Tuning a minibinder against a Roadblock/LAMTOR2 domain protein

The target is a Roadblock/LAMTOR2 domain-containing protein from Pseudomonadota. The site spans helices and neighbouring loops, mixing aromatic side chains with several arginines.

Target sequence: MDQYTLTGEYYLHPTPAGAYYAASRPTRDPARNFLQRLLREPETPRLSVPLVQEWMSLSEADALEFIYRLQSSGFIQGLPMPVGVPPDSIEALLHPLLMQLSDEGNAILAEKNGLYLGTAGFAHETSEELAALAADLASVHERHARLLHNNMRLRTDGWGMVNASGYAEIGFWPLYIGSEYFVLIVGGLPRFNQSAFTTLVWSLGVRYGGGPA

Starting 93-residue minibinder: MEYFDEEEYAEDMRMIYRMDFRVIASLLRKRGMDDELEELEELFDEFEENADLEESVARYRRRIFRRAREFAEEGDFDELSDFVSEFTDIVSR

The predicted pose of the binder on its target:
């Protein structure tokens, strides 16, 4: 029993960086597993050591170290009130979220078969063609993964068409959610370090993350 | 105990903060704030060169957040202040 309240009124939620780490790769590690577990919860759980012990099968000492490590690494935050995932259909959620993920309001969420689920800032025909392109790029990436990751040691699955300034004029960002994946397509400068990105990944995780194994 | 791959972590954190850097730099460039842009570029170079990524992230967030508050106090830069306010939601409490 401590003089400090470890069980203060804080509710656990990933940061945007935590959400990105959770979704950016299909690999497993304790941090990614924990973040993905949070992103499948329909409401932000109360921060407590017993929660972490249960979810990660850790001793009290290791659970405290794990929480500290994730906080200091910038993966998690404490909210003052519980927050629930938006209850709307994914189709209703996507346009306002996607608008915020580009400095120009130009973004699309595509699914693995080359169809888009939502779009902002692009015409319907353009969105269809870009979603199909995203599926083609994922196929190209898969065929060359050994070269890109093993030989070249690149640590990203993202693709982009580089403009004269050296930035991606349009970028393709895979999001791995449970056994599914999506591609977030961004025109202009991406803005993922903000709450709309976390909400997007959370909304996908609750709906498509498959729940606990 | 290793809770995550340090190279994957470093790549993802650098990607996320490079996105921030590019948006802020674009805003400063559009407004002709060349001295402030140069300051930001130096700050981001320090971030990318620091081998201690956790310290680098914490320092970058603190310094860019403080700079945005200074701009907001002058009344010139609501977009930067609004953008950087997202960092306060990331700070451990």
């Amino acid at each position: 029993m401590d003089q400090y309240t470890l069980t203060g009124e804080y509710y656990l939620h990933p940061t945007p960086a935590g959400a990105y780490y959770a979704a950016s790769r299909p690999t497993r590690d304790p941090a990614r597993n924990f973040l993905q577990r949070l992103l499948r919860e329909p409401e932000t759980p109360r921060l407590s050591v017993p929660l972490v012990q249960e979810w990660m099968s850790l001793s009290e000492a290791d659970a405290l170290e794990f929480i500290y490590r994730l906080q200091s690494s910038g993966f998690i935050q404490g909210l003052p009130m519980p927050v629930g995932v938006p209850p709307d259909s994914i189709e209703a959620l996507l346009h306002p979220l996607l608008m915020q993920l580009s400095d120009e309001g130009n973004a699309i969420l595509a699914e693995k078969n080359g169809l888009y689920l939502g779009t902002a800032g692009f015409a319907h025909e353009t969105s269809e063609e870009l979603a199909a392109l995203a599926a083609d790029l994922a196929s190209v990436h898969e065929r060359h993964a050994r070269l890109l990751h093993n030989n070249m040691r690149l640590r990203t699955d993202g693709w982009g068409m580089v403009n004269a300034s050296g930035y991606a004029e349009i970028g393709f960002w895979p999001l791995y959610i449970g056994s599914e994946y999506f591609v977030l397509i961004v025109g202009g400068l991406p803005r993922f370090n903000q709450s709309a990105f976390t909400t997007l990944v959370w909304s996908l995780g609750v709906r498509y993350g498959g729940g606990p194994a | 105990m290793e809770y995550f791959d340090e190279e994957e972590y470093a790549e993802d954190m650098r990607m996320i903060y490079r996105m921030d850097f590019r948006v802020i730099a674009s805003l400063l460039r559009k407004r002709g704030m060349d001295d402030e842009l140069e300051e930001l570029e130096e700050l981001f170079d320090e971030f990318e060169e620091n081998a201690d990524l956790e310290e680098s992230v914490a320092r970058y967030r603190r310094r860019i957040f403080r700079r945005a508050r200074e701009f907001a106090e002058e009344g010139d830069f609501d977009e930067l202040s609004d953008f950087v306010s997202e960092f306060t939601d990331i700070v451990s409490r």

Every structure and binding effect here is computed, with nothing measured. Each trial mutates the current lead, initially the starting design. Mutations are always in the binder, and I flag target residues as such.

Trial 1. Tyr3 to Arg, Val23 to Trp and Glu54 to Ser. Benchmarked against the current lead, this variant ranks far lower for predicted binding. Tyr3 lies against the target's Glu65, Phe66 and Arg69, whereas Arg3 only grazes the site, perhaps repelled by that arginine. Ser54 gives up a salt bridge to the same Arg69, Trp23 loses the target's Leu189, and the binder shifts.

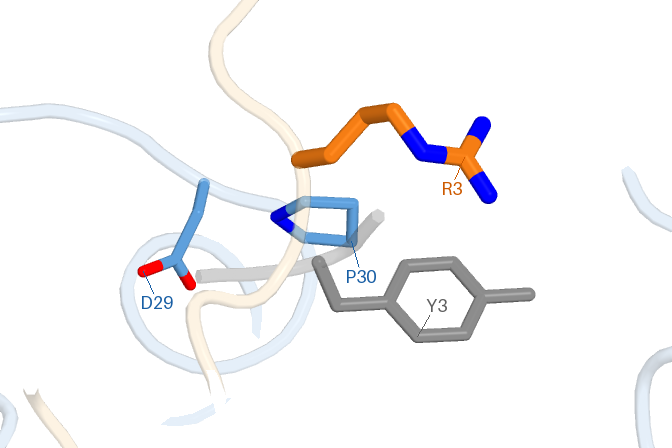
Tyr3 to Arg near target Asp29 and Pro30, with the old binder overlaid on the new pose; close-ups show old side chains gray, new ones orange and target residues blue. Here and below, any dashes link polar atoms that lie close in one sampled model; the discussion ignores those that don't recur across predictions.

Trial 2. Glu6 to Asp, Met13 to Phe and Met19 to Leu, all in helix 1. My summary of the prediction: much worse. The shorter Asp6 drops the salt bridge to target Arg69, and Leu19 keeps target Pro190 and Phe192 but loses Trp173, so reach may matter. Phe13 trades target Ala17 for Ser73 as the binder repositions.

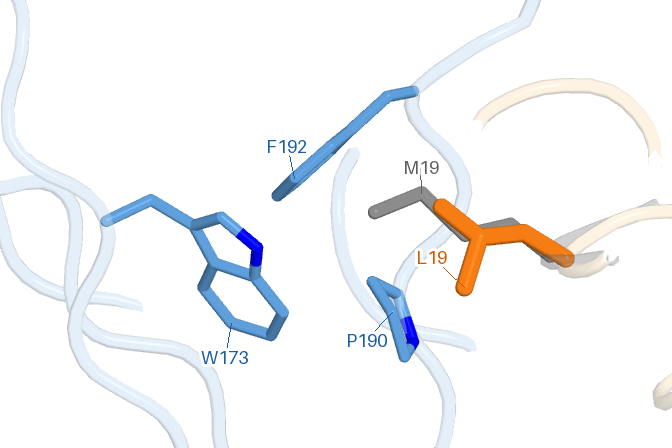
Met19 to Leu with target Trp173, Pro190 and Phe192.

Trial 3. Glu7 to Thr, Glu8 to Arg, Glu11 to Asp and Glu54 to Tyr. Adding these should weaken predicted binding. Salt bridges to the target's Arg155, Arg32 and Arg69 disappear from positions 7, 8 and 54, respectively, and Arg8 sits near target Arg25. Asp11 picks up Arg155, but I suspect this basic surface misses the other acids.

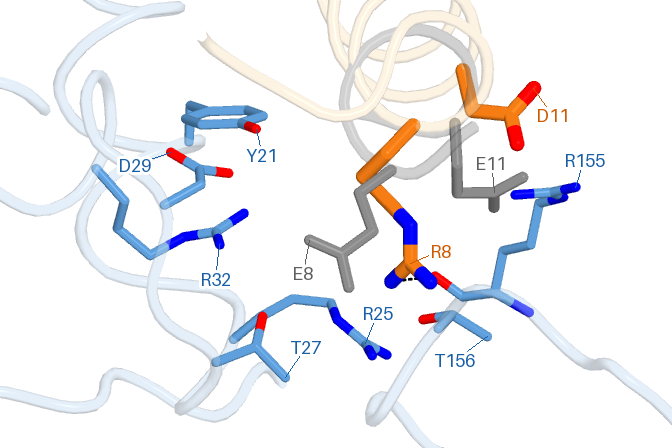
Glu8 to Arg and Glu11 to Asp with target Arg25, Arg32 and Arg155.

Trial 4. Phe4 to Met, Met13 to Leu, Ile16 to His and Ser92 to Gln. Computed outcome: the complex is strongly destabilized, with no reliable binding mode. In the lead, Phe4 nestles among target residues including Tyr21 and Phe75, while Ile16 meets target Tyr20 and Asn193. Disturbing both spots could be responsible.

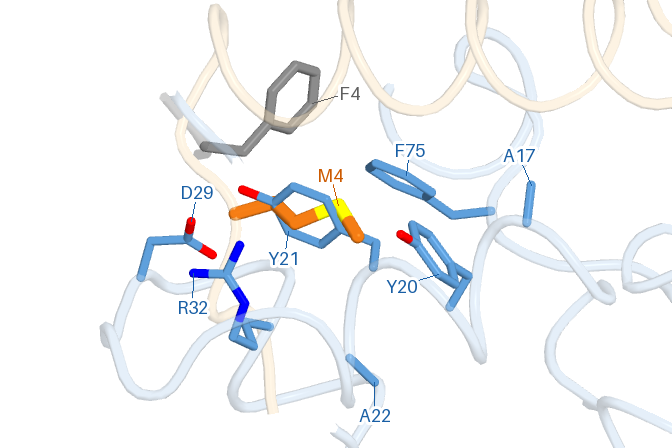
Phe4 to Met, overlaid on the earlier pose, near target Tyr21 and Phe75.

Trial 5. Tyr3 to Trp, Asp5 to His and Arg22 to Glu. The way I see it, the prediction is a non-event for binding, so the lead stays. Trp3 preserves the backbone hydrogen bond to target Ala31 and the packing against Phe66 and Arg69, suggesting another ring can serve. His5 gains backbone hydrogen bonds, and position 22 swaps target Tyr167 for Leu189.

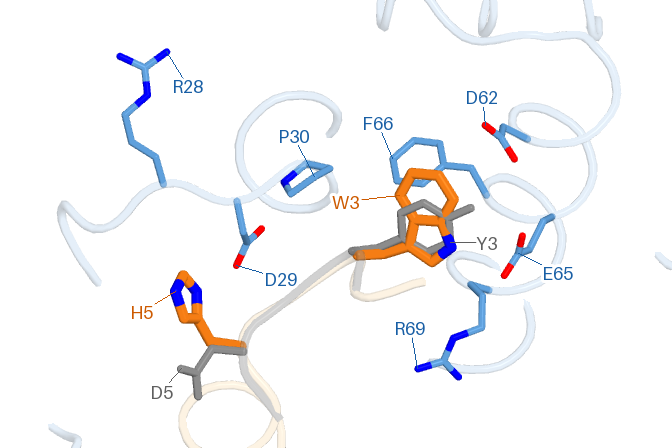
Tyr3 to Trp and Asp5 to His with target Asp29, Phe66 and Arg69.

Trial 6. Tyr3 to Lys, Met15 to Arg and Glu86 to Asp. With these included, the binder is expected to fall far short of the current lead. No convincing complex emerges. Positive charges replace side chains resting on the target's Phe66 and Trp173, plausibly a poor trade, while position 86, which touches target Gln194, gets shorter.

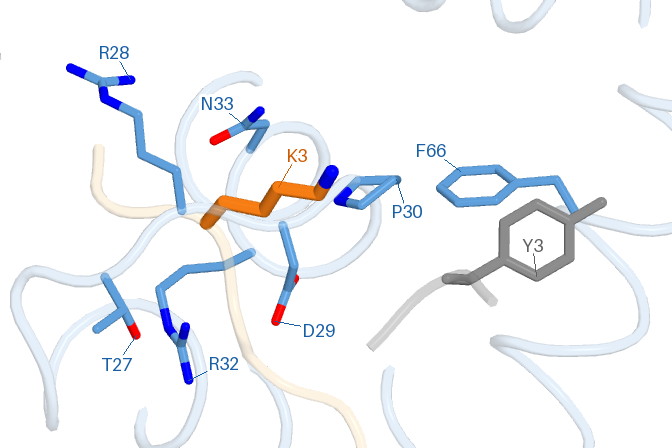
Tyr3 to Lys, overlaid on the earlier pose, near target Pro30, Arg32 and Phe66.

Trial 7. Val23 to Asn, Ser26 to His and Ile90 to Leu. Against the current lead, this variant ranks higher for predicted binding, and all three mutations carry forward. Asn23 keeps valine's packing on target Leu189 and Arg191 while adding hydrogen bonds to Arg191 and the Pro190 backbone. His26 reaches Leu189 more fully than serine, and Leu90 exchanges target Thr15 for Gln194. The amide looks well suited to this loop, though its contribution isn't isolated.

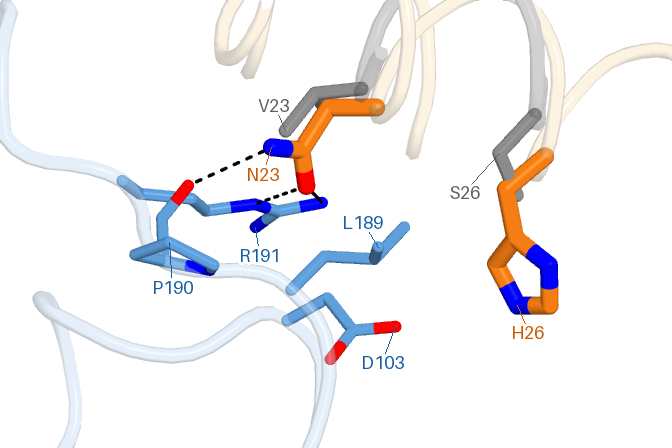
Val23 to Asn and Ser26 to His with target Leu189, Pro190 and Arg191.

Trial 8. Tyr3 to Phe, Tyr9 to Phe, Met13 to Glu and Phe83 to Tyr. In short, the prediction is much worse. Removing the hydroxyls costs hydrogen bonds from position 3 to target Glu65 and from position 9 to the target's Ser73 backbone. Glu13 bonds to Ser73 but brings a charge against target Phe75, and Tyr83 still meets target Arg191. The binder moves, and the blame can't be divided.

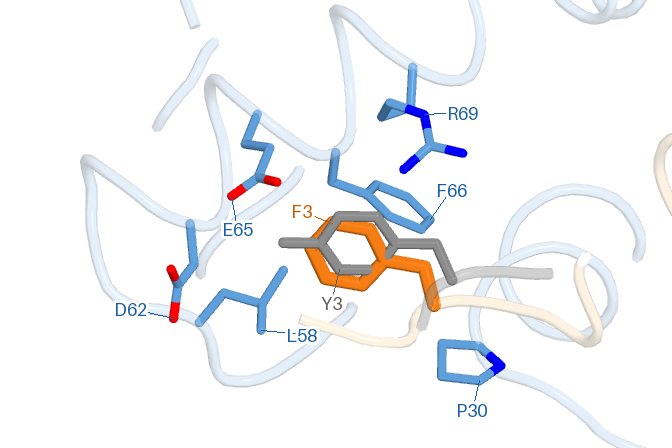
Tyr3 to Phe with target Glu65, Phe66 and Arg69.

Trial 9. Asp20 to Glu, Asp89 to Glu and Ser92 to Arg. These should leave predicted binding about the same, and none is kept. Glu20 loses aspartate's hydrogen bond to target Asn193, so that bond seems dispensable here. Positions 89 and 92 have no lasting target contact before or after.

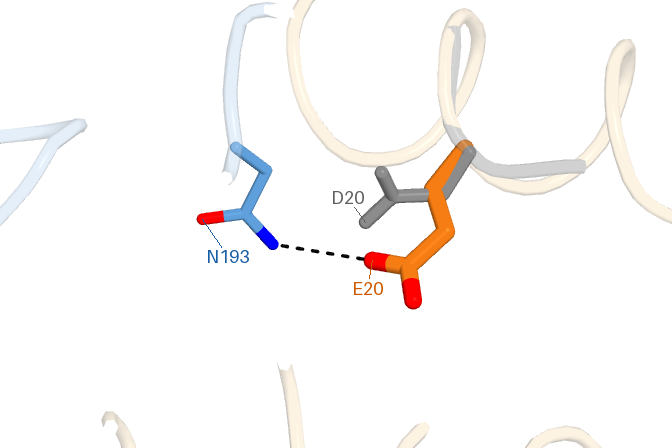
Asp20 to Glu with target Asn193.

Trial 10. Glu2 to Asp, Glu8 to Phe and Glu11 to Pro. Modelled outcome: a greatly destabilized complex. Phe8 still touches target Arg25 but cannot replace glutamate's salt bridges to it and Arg32. Pro11 stays against target Arg155, yet proline lacks a backbone NH and may distort helix 1. Position 2 remains peripheral.

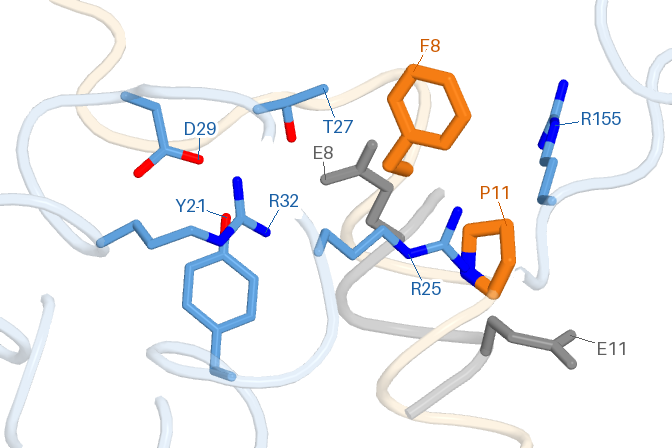
Glu8 to Phe and Glu11 to Pro with target Arg25, Arg32 and Arg155.

Trial 11. Glu7 to Leu, Ile16 to Thr, Glu86 to Ile and Arg93 to Glu. As I read it, this is a large loss for predicted binding. Leu7 forfeits the salt bridge to target Arg155, and the smaller Thr16 leaves target Ala17 and only brushes Asn193. Positions 86 and 93 lose hydrogen bonds to target Ser195 and Gln77, respectively, so the damage may be cumulative.

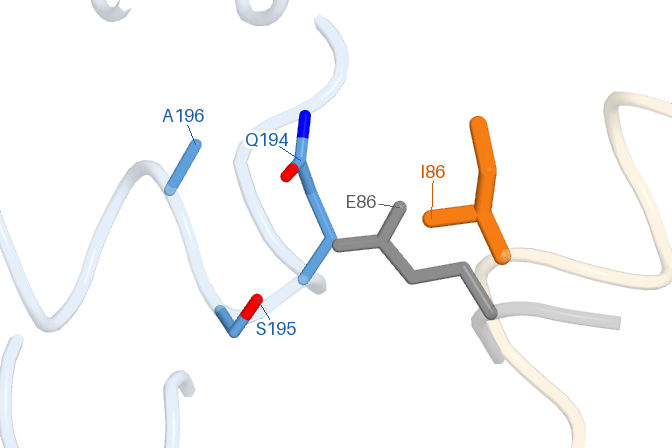
Glu86 to Ile with target Gln194, Ser195 and Ala196.

Trial 12. Tyr9 to Met, Asp20 to Lys and Leu90 to Phe. With these in place, the binder is predicted to badly underperform the current lead, and its placement is uncertain. Methionine cannot reproduce Tyr9's hydroxyl bond to target Ser73. Lys20 reverses the charge beside target Asn193, and Phe90 adds bulk by target Pro16. Any of these could contribute.

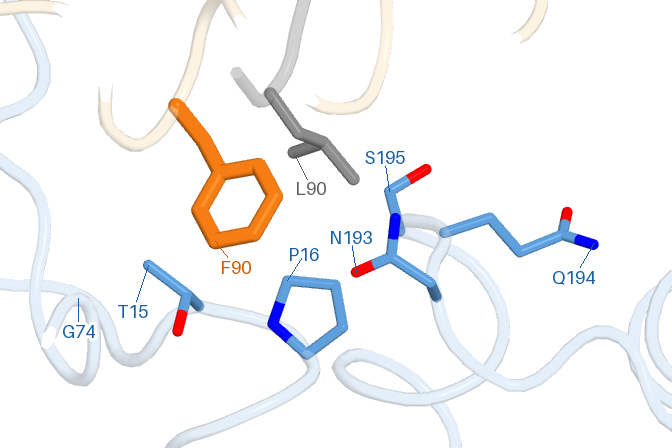
Leu90 to Phe with target Pro16 and Gln194.

Trial 13. Tyr3 to Phe, Met15 to Glu and His26 to Ser. Benchmarked against the current lead, this variant ranks about equally for predicted binding and isn't adopted. Phe3 leaves target Glu65 but gains Leu70, so its hydroxyl seems optional. Glu15 replaces packing on target Tyr20 and Trp173 with hydrogen bonds to both, while Ser26 retreats from target Leu189.

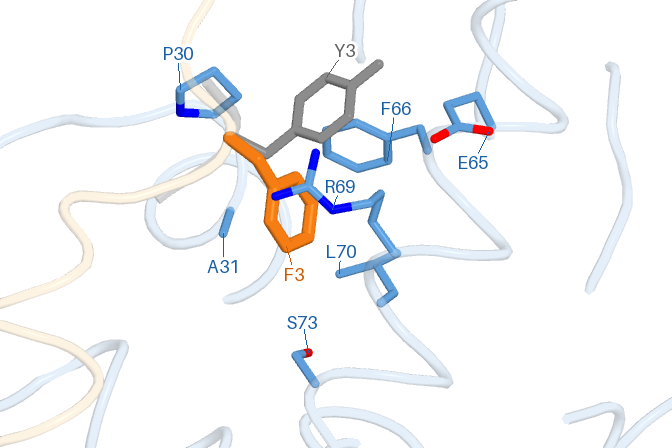
Tyr3 to Phe with target Phe66, Arg69 and Leu70.

Trial 14. Phe4 to Gln, Glu11 to Asp and Ile16 to Val. Summing up the prediction: far worse, with no dependable docking. Glutamine puts a polar group where the ring met target Tyr21 and Phe75, which may suit that patch poorly. The other mutations shorten side chains facing target Arg155 and Ala17.

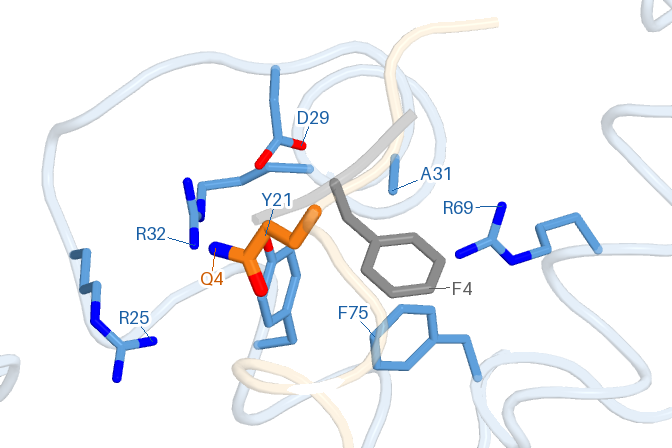
Phe4 to Gln, overlaid on the earlier pose, near target Tyr21 and Phe75.

Trial 15. Asp5 to Arg, Glu8 to Gln and Leu90 to Tyr. Adding these is expected to make binding weaker. Gln8 hydrogen-bonds to target Thr27 and Arg32 but loses both salt bridges, again suggesting that charge matters here. Arg5 gains contacts with target Thr27 and Asp29, and Tyr90 trades target Gln194 for a bond to the Ser195 backbone, apparently without compensating.

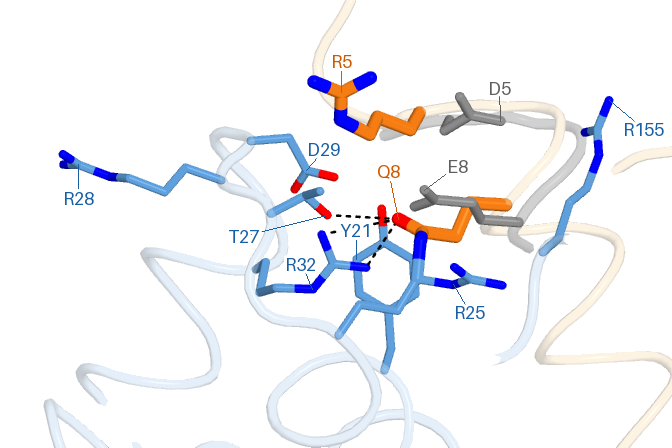
Glu8 to Gln and Asp5 to Arg with target Arg25, Asp29 and Arg32.

Trial 16. Tyr3 to Lys, Asp5 to Ser, Glu11 to Asp and Ile16 to Val. Predicted outcome: severe destabilization, leaving no trustworthy arrangement to inspect. Lysine again replaces the ring beside target Phe66 and Arg69, and the shortenings from trial 14 recur. Asp5 bonds to target Tyr21 through a backbone group, so I suspect that change less.

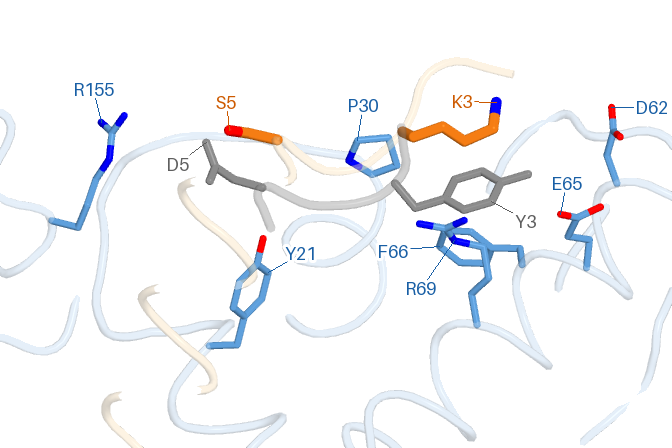
Tyr3 to Lys and Asp5 to Ser with target Tyr21, Phe66 and Arg69.

Trial 17. Tyr3 to Phe, Phe4 to Leu, Met13 to Leu and Tyr17 to Phe. To my eye, this is a gain for predicted binding, and it becomes the current lead. Phe3 settles against target Ala31, Phe66, Arg69 and Leu70. Leu4 keeps only target Tyr21 and Phe75 of the old ring's partners, and binder Met1 now meets target Asp29 and Pro30. Leu13 and Phe17 make no persistent target contact. The N-terminal loop may fit better, but the contacts don't fully explain the gain.

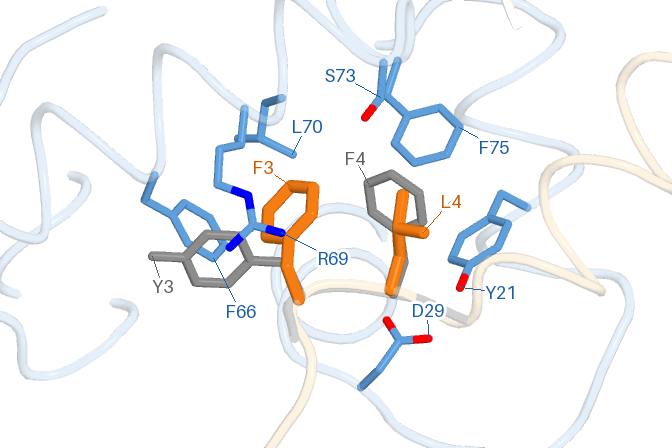
Tyr3 to Phe and Phe4 to Leu with target Tyr21, Phe66, Leu70 and Phe75.

Trial 18. Glu2 to Asp, Glu7 to Leu and Arg22 to Ile. As long as these are included, the binder is expected to trail the current lead badly. It has no well-defined position on the target. Leu7 again removes the acid paired with target Arg155. Ile22 replaces the contact residue for target Tyr167, although trial 5 tolerated losing that contact.

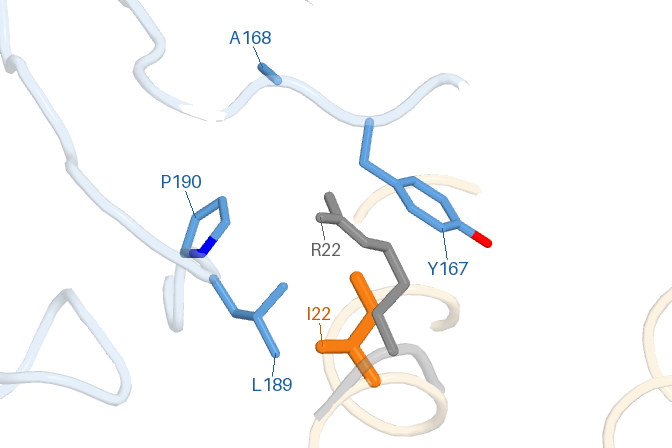
Arg22 to Ile, overlaid on the earlier pose, near target Tyr167 and Leu189.

The best design overall comes from trial 17 and includes the mutations from trial 7. It is predicted to bind better than the start, with a confidently modelled interface.

Final sequence: MEFLDEEEYAEDLRMIFRMDFRNIAHLLRKRGMDDELEELEELFDEFEENADLEESVARYRRRIFRRAREFAEEGDFDELSDFVSEFTDLVSR

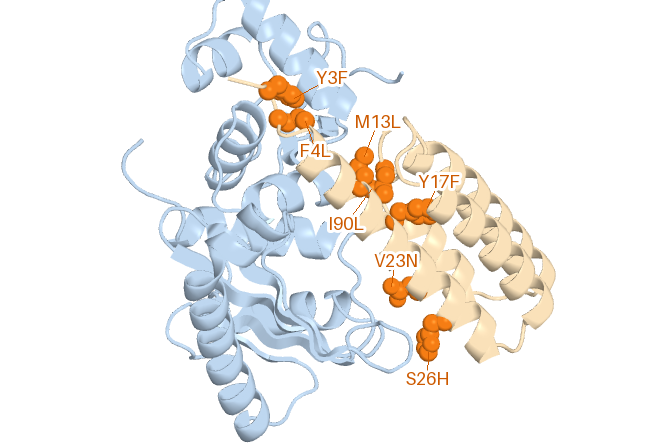
The final complex, with the target pale blue, the binder pale orange and side chains differing from the start as orange spheres.

So what does this target want? Mutations always come in groups, so individual preferences are inferences. In the binder's N-terminal loop, the predictions favor an aromatic at 3 against target Phe66 and Arg69, and Leu or Phe at 4 against target Tyr21 and Phe75. Along helix 1, they favor glutamates at 7, 8 and 11 and aspartate at 12, facing the target's Arg25, Arg32 and Arg155. They also favor keeping Tyr9 for its hydrogen bond, Ile16 and Met19 for packing, and Asn23 for bonding to the target loop around Arg191. Near the C-terminus, Glu86 and an aliphatic residue at 90 are the safer choices.

The predictions argue against Lys or Arg at 3, Met or Gln at 4, removing the acids at 7 or 8, shrinking 16, and placing an aromatic at 90.